Mutating a minibinder against a DUF305 domain-containing protein

Let us begin with a glutamine. It sits on a helical surface of our target, a DUF305 domain-containing protein from Sphingomonadales, where its amide can both give and accept hydrogen bonds. Across that surface, an 87-residue minibinder lays its beta strands.

The target sequence is: MQHAKDAIHGANPAHDKTSMVMPSTGDPDTDFLRGMIPHHEGAVEMARAEIANGTDPKIREMAEEVIRTQQAEITTMRAWLAERRAARKGS

The starting binder is: SVDSVSFSAEIGNFIFEAALLRKEGDIWTVFVSYAYLKDGKVRSLGRMTIEVPDAETAEELRRRIRAALEEAAPELAARIERELRAR

The two are predicted to dock like this:
């Protein structure tokens, strides 16, 4: 699946956007959070695969540290994103 | 597969996210990170580990993790609220 943008491909006349593109807000802080979350999710997914399948203890330990650090950062970034959405609605 | 379990859940004022770290015997150590939000603001960020029994399916393991978090959340919220008032 492609990472989608505002414009969906498939040029479909129905404008049925089942796209996972999140609209740009013009706010660089929000855009950074939205872009960084999937980047970190990829790292955590690789770390989980190493924990499930890897055999070298040093590398498994590194994967556990990736989870402890980057999963916590994802939680933080999602929370900040939710906070910013609430502030927009409240104004 | 059980060893690939992860999840995110909103419980009360928390967002919890969980990932498996390791299994020792029949017990999983699960890394949990959380944010506590109230009035549209992040009030606390934290992390913890929990231990849950292994399960035969990913869905059952998720259910056990969620149940543990649902049980822990009220006291965790109360502690956060006390700490915020003490500031």
């Amino acid at each position: 699946m492609q990472h989608a943008k505002d414009a969906i491909h498939g040029a479909n006349p129905a404008h049925d956007k089942t796209s996972m593109v999140m609209p740009s807000t013009g706010d660089p802080d929000t855009d950074f959070l939205r872009g960084m979350i999937p980047h970190h999710e990829g790292a955590v997914e690789m770390a989980r695969a190493e924990i499930a399948n890897g055999t070298d203890p040093k590398i498994r330990e590194m994967a556990e540290e990736v989870i402890r650090t980057q999963q916590a950062e994802i939680t933080t970034m999602r929370a900040w994103l939710a906070e910013r959405r609430a502030a927009r609605k409240g104004s | 597969s059980v060893d690939s379990v992860s999840f995110s859940a909103e419980i009360g004022n928390f967002i919890f996210e969980a990932a498996l770290l390791r299994k020792e015997g029949d017990i999983w150590t699960v890394f949990v990170s959380y944010a506590y939000l109230k009035d549209g603001k992040v009030r606390s960020l934290g992390r913890m580990t929990i231990e849950v029994p292994d399960a035969e399916t990913a869905e059952e393991l998720r259910r056990r993790i969620r149940a543990a978090l649902e049980e822990a959340a009220p006291e965790l919220a109360a502690r956060i609220e006390r700490e915020l008032r003490a500031r």

Our glutamine is Gln71. To one side, the target offers Arg48, Glu64, Ile67 and Arg68, and to the other, Thr75, Arg78, Ala79 and Glu83. We compare each design with the best so far, the incumbent. All structures and binding outcomes here are computed, and none has been tested by experiment.

1. As a variant of the starting binder, V42I is predicted to bind more weakly. Val42, on the binder's fourth strand, rests against target Ala79 and Glu83, with a backbone hydrogen bond to the latter. Isoleucine is only a carbon larger, but the variant cannot be placed reliably, so contacts do not explain the loss.

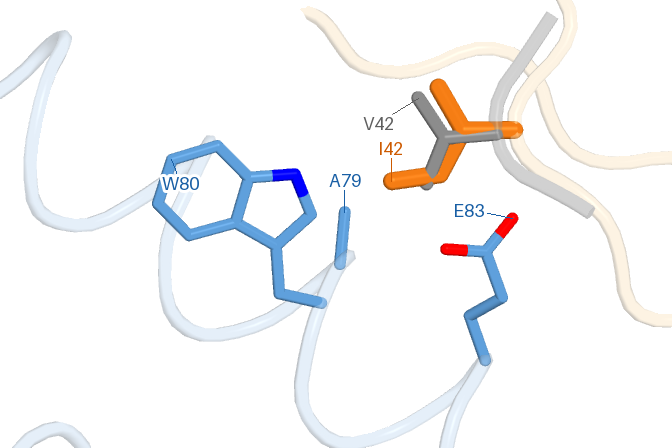
V42I, with the old side chain in gray, the new one in orange, and target Ala79, Trp80 and Glu83 in blue. Here and below, any dashes link polar atoms that lie close in one sampled model; the discussion ignores those that don't recur across predictions.

2. The computed outcome of S33Q is a large loss of binding. Ser33, on the binder's third strand, lies against target Ala72 and Thr75 and hydrogen bonds to the threonine. With glutamine, no dependable arrangement emerges. Perhaps strand and helix come too close here for a long side chain.

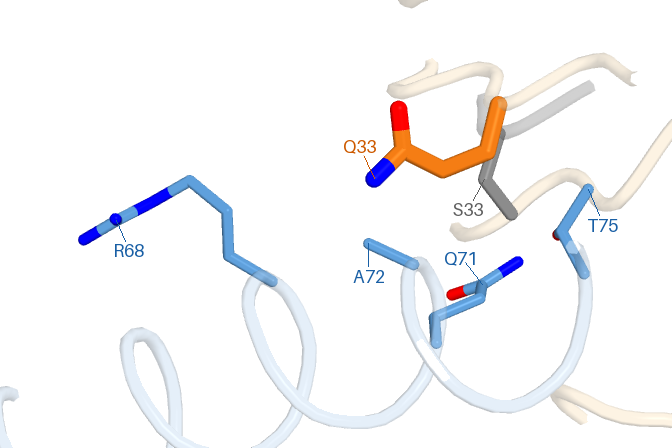
S33Q beside target Arg68, Gln71, Ala72 and Thr75.

3. S4N is expected to be neutral for binding, and the incumbent stays. This binder loop position only grazes target Arg48, whichever residue it holds. Elsewhere, binder Phe31 gains contact with target Ala72, while binder Ser6 loses its packing against Arg48.

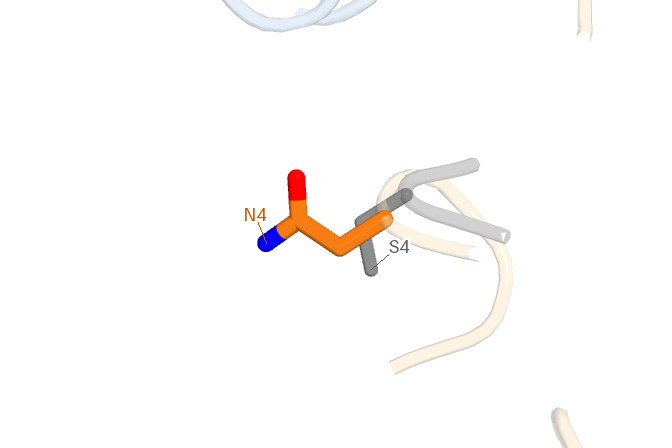
S4N, with no target residue near enough to be drawn.

4. Set F31Q against the incumbent, and the predicted advantage goes to the incumbent by a wide margin. Phe31, on the binder's third strand, covers target Ile67, Arg68 and Gln71. The variant has no trustworthy bound model. A polar amide is probably a poor substitute for a ring lying on the hydrocarbon parts of those side chains.

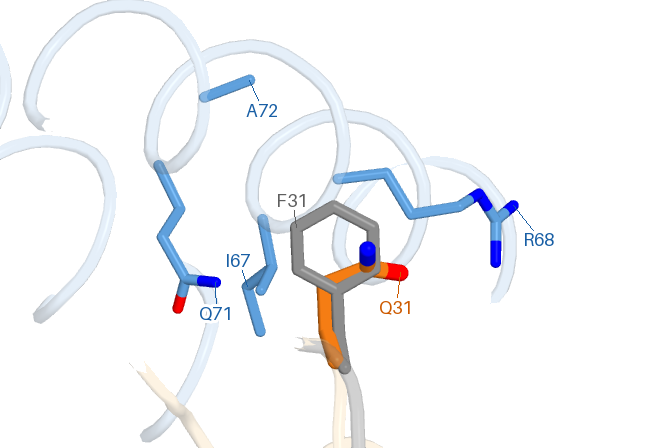
F31Q facing target Ile67, Arg68, Gln71 and Ala72.

5. V42K is modelled as a far weaker binder than the incumbent. We cannot say what becomes of valine's contacts with target Ala79 and Glu83, because the variant's placement is uncertain. Lysine might seem a natural partner for that glutamate, but this result and the isoleucine one suggest a preference for a compact side chain.

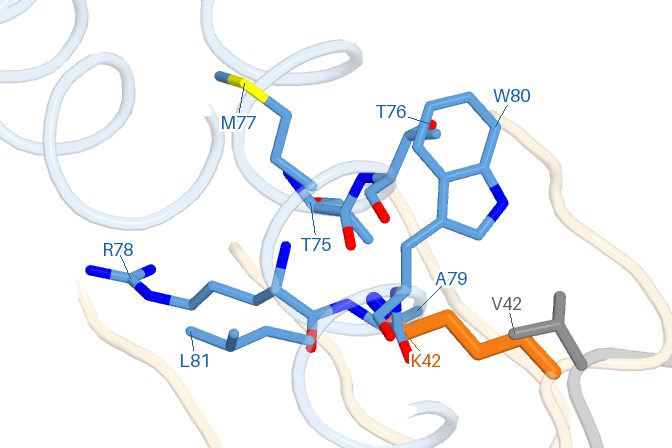
V42K laid onto the earlier design's pose, with target residues Thr75 through Leu81.

6. For R47M, the predicted outcome is a steep drop in binding. Arg47, on the binder's fourth strand, hydrogen bonds to the backbone of target Arg68. A methionine side chain cannot donate that bond, which may be the cause, though we have no reliable complex to inspect.

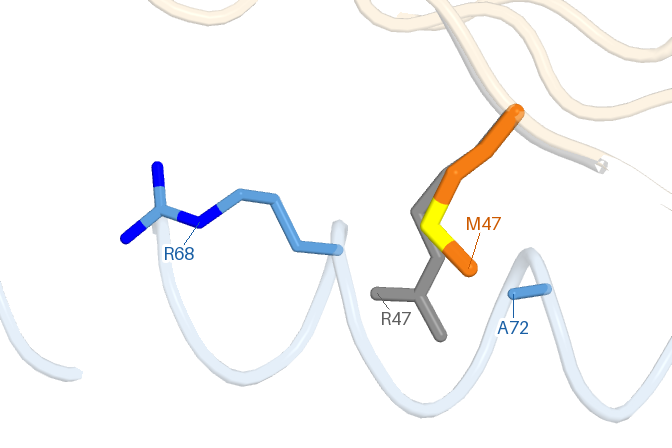
R47M near target Arg68 and Ala72.

7. E17D is expected to benefit binding, and it becomes the incumbent. Glu17, on the binder's second strand, hydrogen bonds to target Gln71 and Thr75 and forms a salt bridge with Arg78. Aspartate keeps the Thr75 bond and the bridge, shifts its packing from those residues to Gln71, and now bonds to that glutamine through the backbone. Binder Ser33 also gains a bond to Gln71. The shorter acid may let the sheet settle better around it.

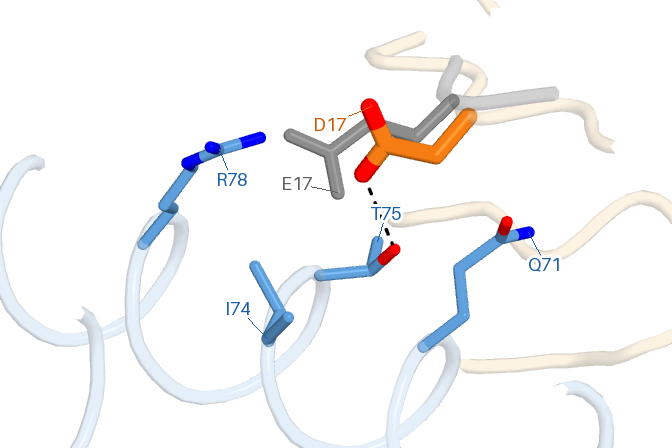
E17D with target Gln71, Ile74, Thr75 and Arg78.

8. Now compare V42I with the incumbent carrying Asp17: the computed advantage lies with the incumbent. Isoleucine keeps valine's contacts and also reaches target Trp80, while binder Ser8 and Ile15 pick up target Arg78 and Ala79, respectively. But binder Asp17 and Ser33 lose hydrogen bonds to target Gln71, and binder Arg47 loses its bond to target Arg68. The added bulk may nudge the sheet out of position.

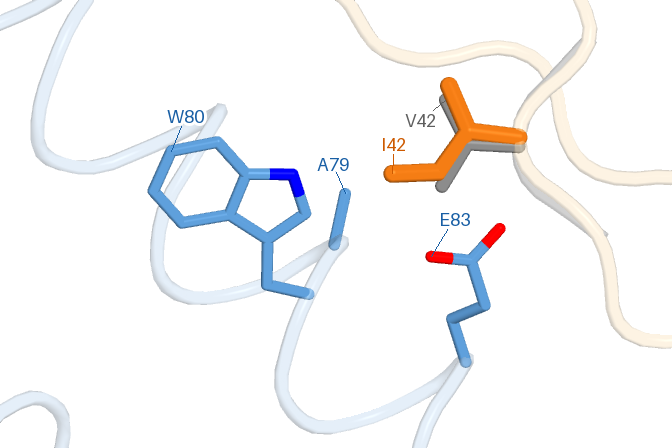
V42I at target Ala79, Trp80 and Glu83, with the old binder laid onto the new pose.

9. F31Y makes a weaker predicted binder than the incumbent. The ring stays on target Ile67 and Arg68, and tyrosine adds contact with Gln71 and a hydrogen bond to the Arg68 backbone. However, binder Ser6 lets go of target Arg48, and binder Ser33 switches from the side chain of Gln71 to its backbone. Accommodating the hydroxyl seems to cost more than it returns.

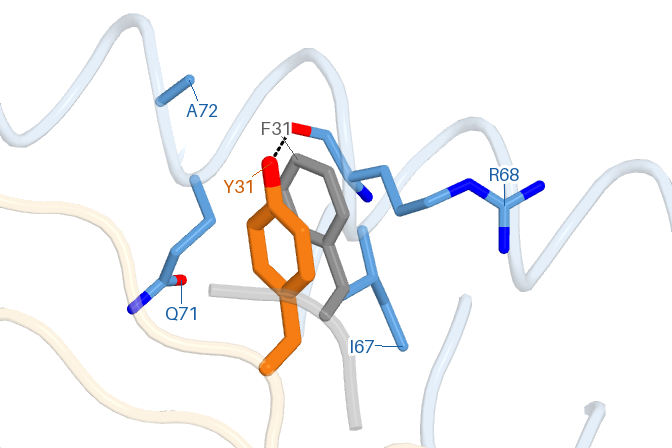
F31Y beside target Ile67, Arg68, Gln71 and Ala72.

10. The modelled outcome of A19S is an improvement in binding, and we carry it forward. Ala19, on the binder's second strand, hardly reaches target Arg48, Ile67 and Gln71. Serine sits against Ile67, hydrogen bonds to Arg48 and Gln71, and adds a backbone bond to Gln71. Binder Ile15 also meets target Ala79, although binder Ser6 loses its bond to Arg48. A small hydroxyl plausibly satisfies polar neighbours that a methyl group cannot.

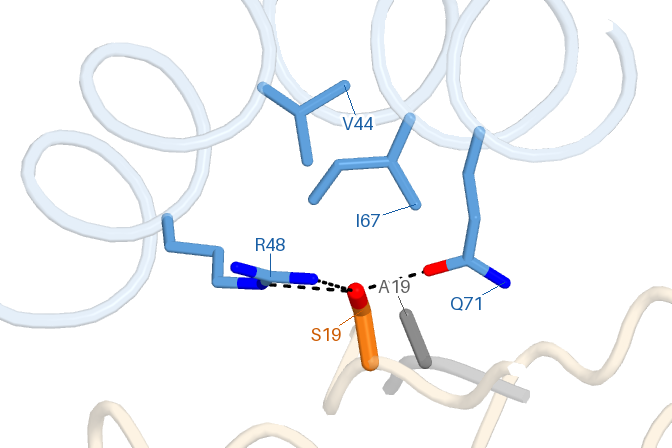
A19S among target Val44, Arg48, Ile67 and Gln71.

11. On this new incumbent, S4N is predicted to be neutral for binding. The binder's loop serine just brushes target Arg48 and Ala52, whereas asparagine leans against Arg48. The closer contact brings no clear gain, and the mutation is left behind.

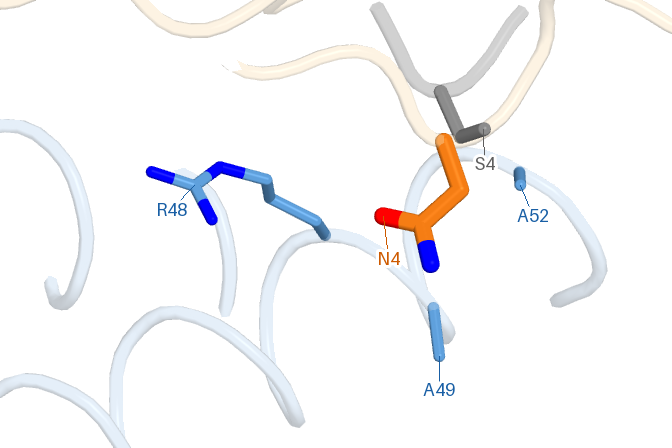
S4N near target Arg48, Ala49 and Ala52.

12. Between F31L and the incumbent, computed binding favors the incumbent. Leucine still touches target Ile67 and Arg68, but trades packing against Gln71 for a backbone hydrogen bond. Among other shifts, binder Leu21 leaves target Ile67, and binder Ser33 loses its bond to target Thr75. Being hydrophobic is apparently not enough here; the broad, flat ring seems to matter too.

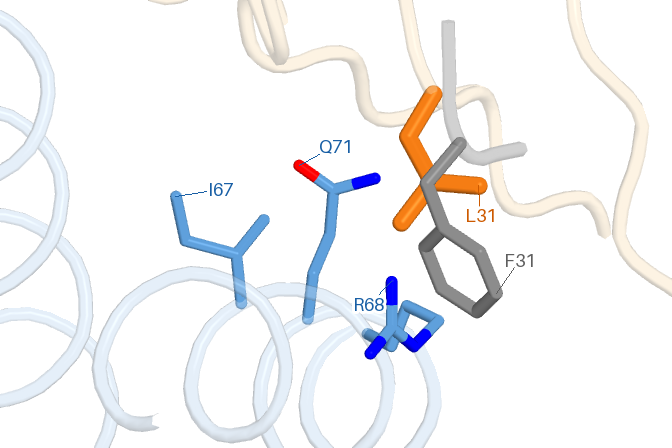
F31L facing target Ile67, Arg68 and Gln71.

13. As a variant of the incumbent, L21R is predicted to bind far more weakly. Leu21, on the binder's second strand, lies against target Glu64 and Ile67. Arginine forms a salt bridge with Glu64, but both it and binder Ser19 lose contact with Ile67. The charge pair probably cannot repay the lost nonpolar packing, especially as binder Arg22 already pairs with that glutamate.

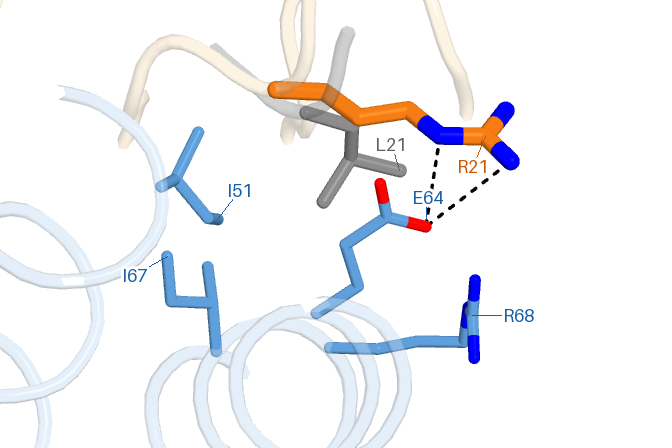
L21R with target Ile51, Glu64, Ile67 and Arg68.

14. The expected outcome of S33K is a large loss of binding. By now, binder Ser33 hydrogen bonds to target Gln71 and Thr75 while nestling against Ala72 and Thr75. Lysine, like glutamine before it, yields no convincing complex, which again suggests too little room for a long side chain.

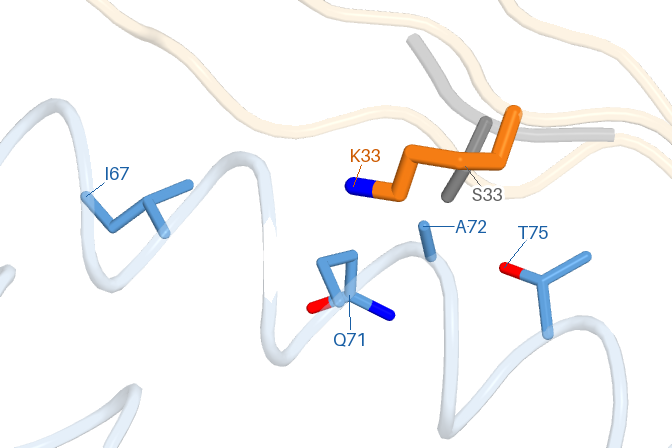
S33K beside target Ile67, Gln71, Ala72 and Thr75.

15. A9G is predicted to help binding, and it joins the incumbent. This position on the binder's first strand makes no lasting contact with the target as either alanine or glycine. The contacts leave this gain unexplained.

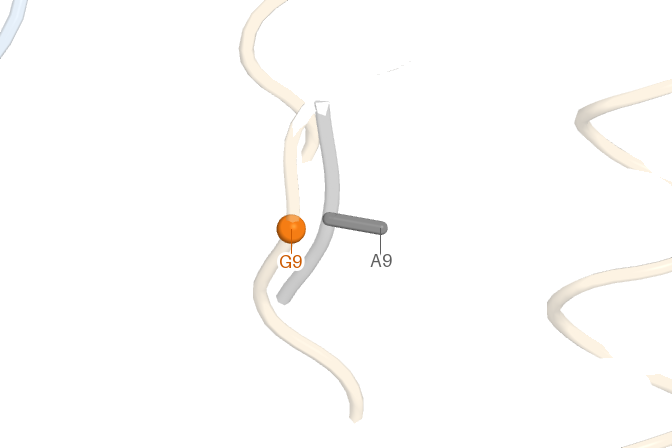
A9G, with no target residue close enough to appear.

16. G40F versus the incumbent is a tie in modelled binding, so glycine stays. In a binder loop, Gly40 skims target Glu83 and Ala86. Phenylalanine settles against Ala86, but this contact at the rim of the site appears to add little.

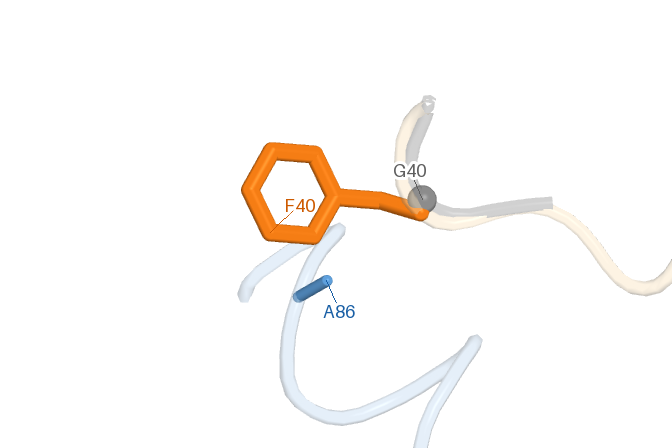
G40F near target Ala86, with the old binder laid onto the new pose.

The best design overall is therefore A9G+E17D+A19S, predicted to bind far better than the start, with a confidently modelled interface.

Its sequence is: SVDSVSFSGEIGNFIFDASLLRKEGDIWTVFVSYAYLKDGKVRSLGRMTIEVPDAETAEELRRRIRAALEEAAPELAARIERELRAR

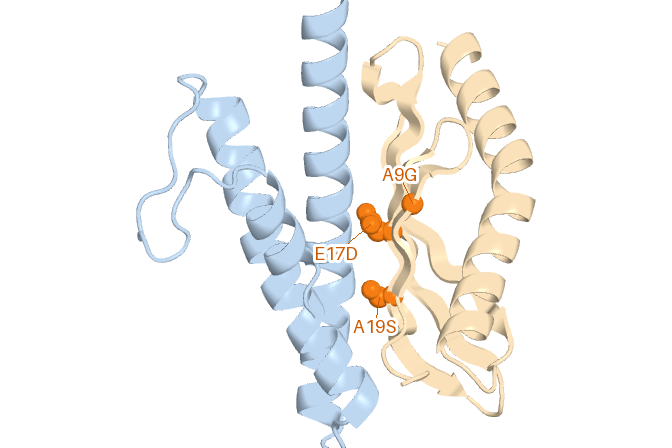
The final complex, with the target in pale blue, the binder in pale orange, and side chains that differ from the start as orange spheres.

So what does this target want from a binder? The predictions favor short polar side chains around target Gln71. Binder Asp17, Ser19 and Ser33 all hydrogen bond to it, and between them they also engage target Arg48, Thr75 and Arg78. Next to that network, the models favor nonpolar cover for target Ile67, from binder Leu21 and the plain aromatic ring of Phe31. They also prefer the binder's compact Val42 against target Ala79 and Glu83, its Arg47 as a donor to the backbone of target Arg68 and, for reasons unclear, its Gly9.

The predictions argue against long side chains at binder position 33, added bulk at 42, polar groups or loss of the ring at 31, methionine at 47, and trading the packing at 21 for a salt bridge. The extra loop contacts tried at 4 and 40 make little difference. On this surface, a new contact seems to pay when it reinforces the network around the glutamine and preserves the packing beside it.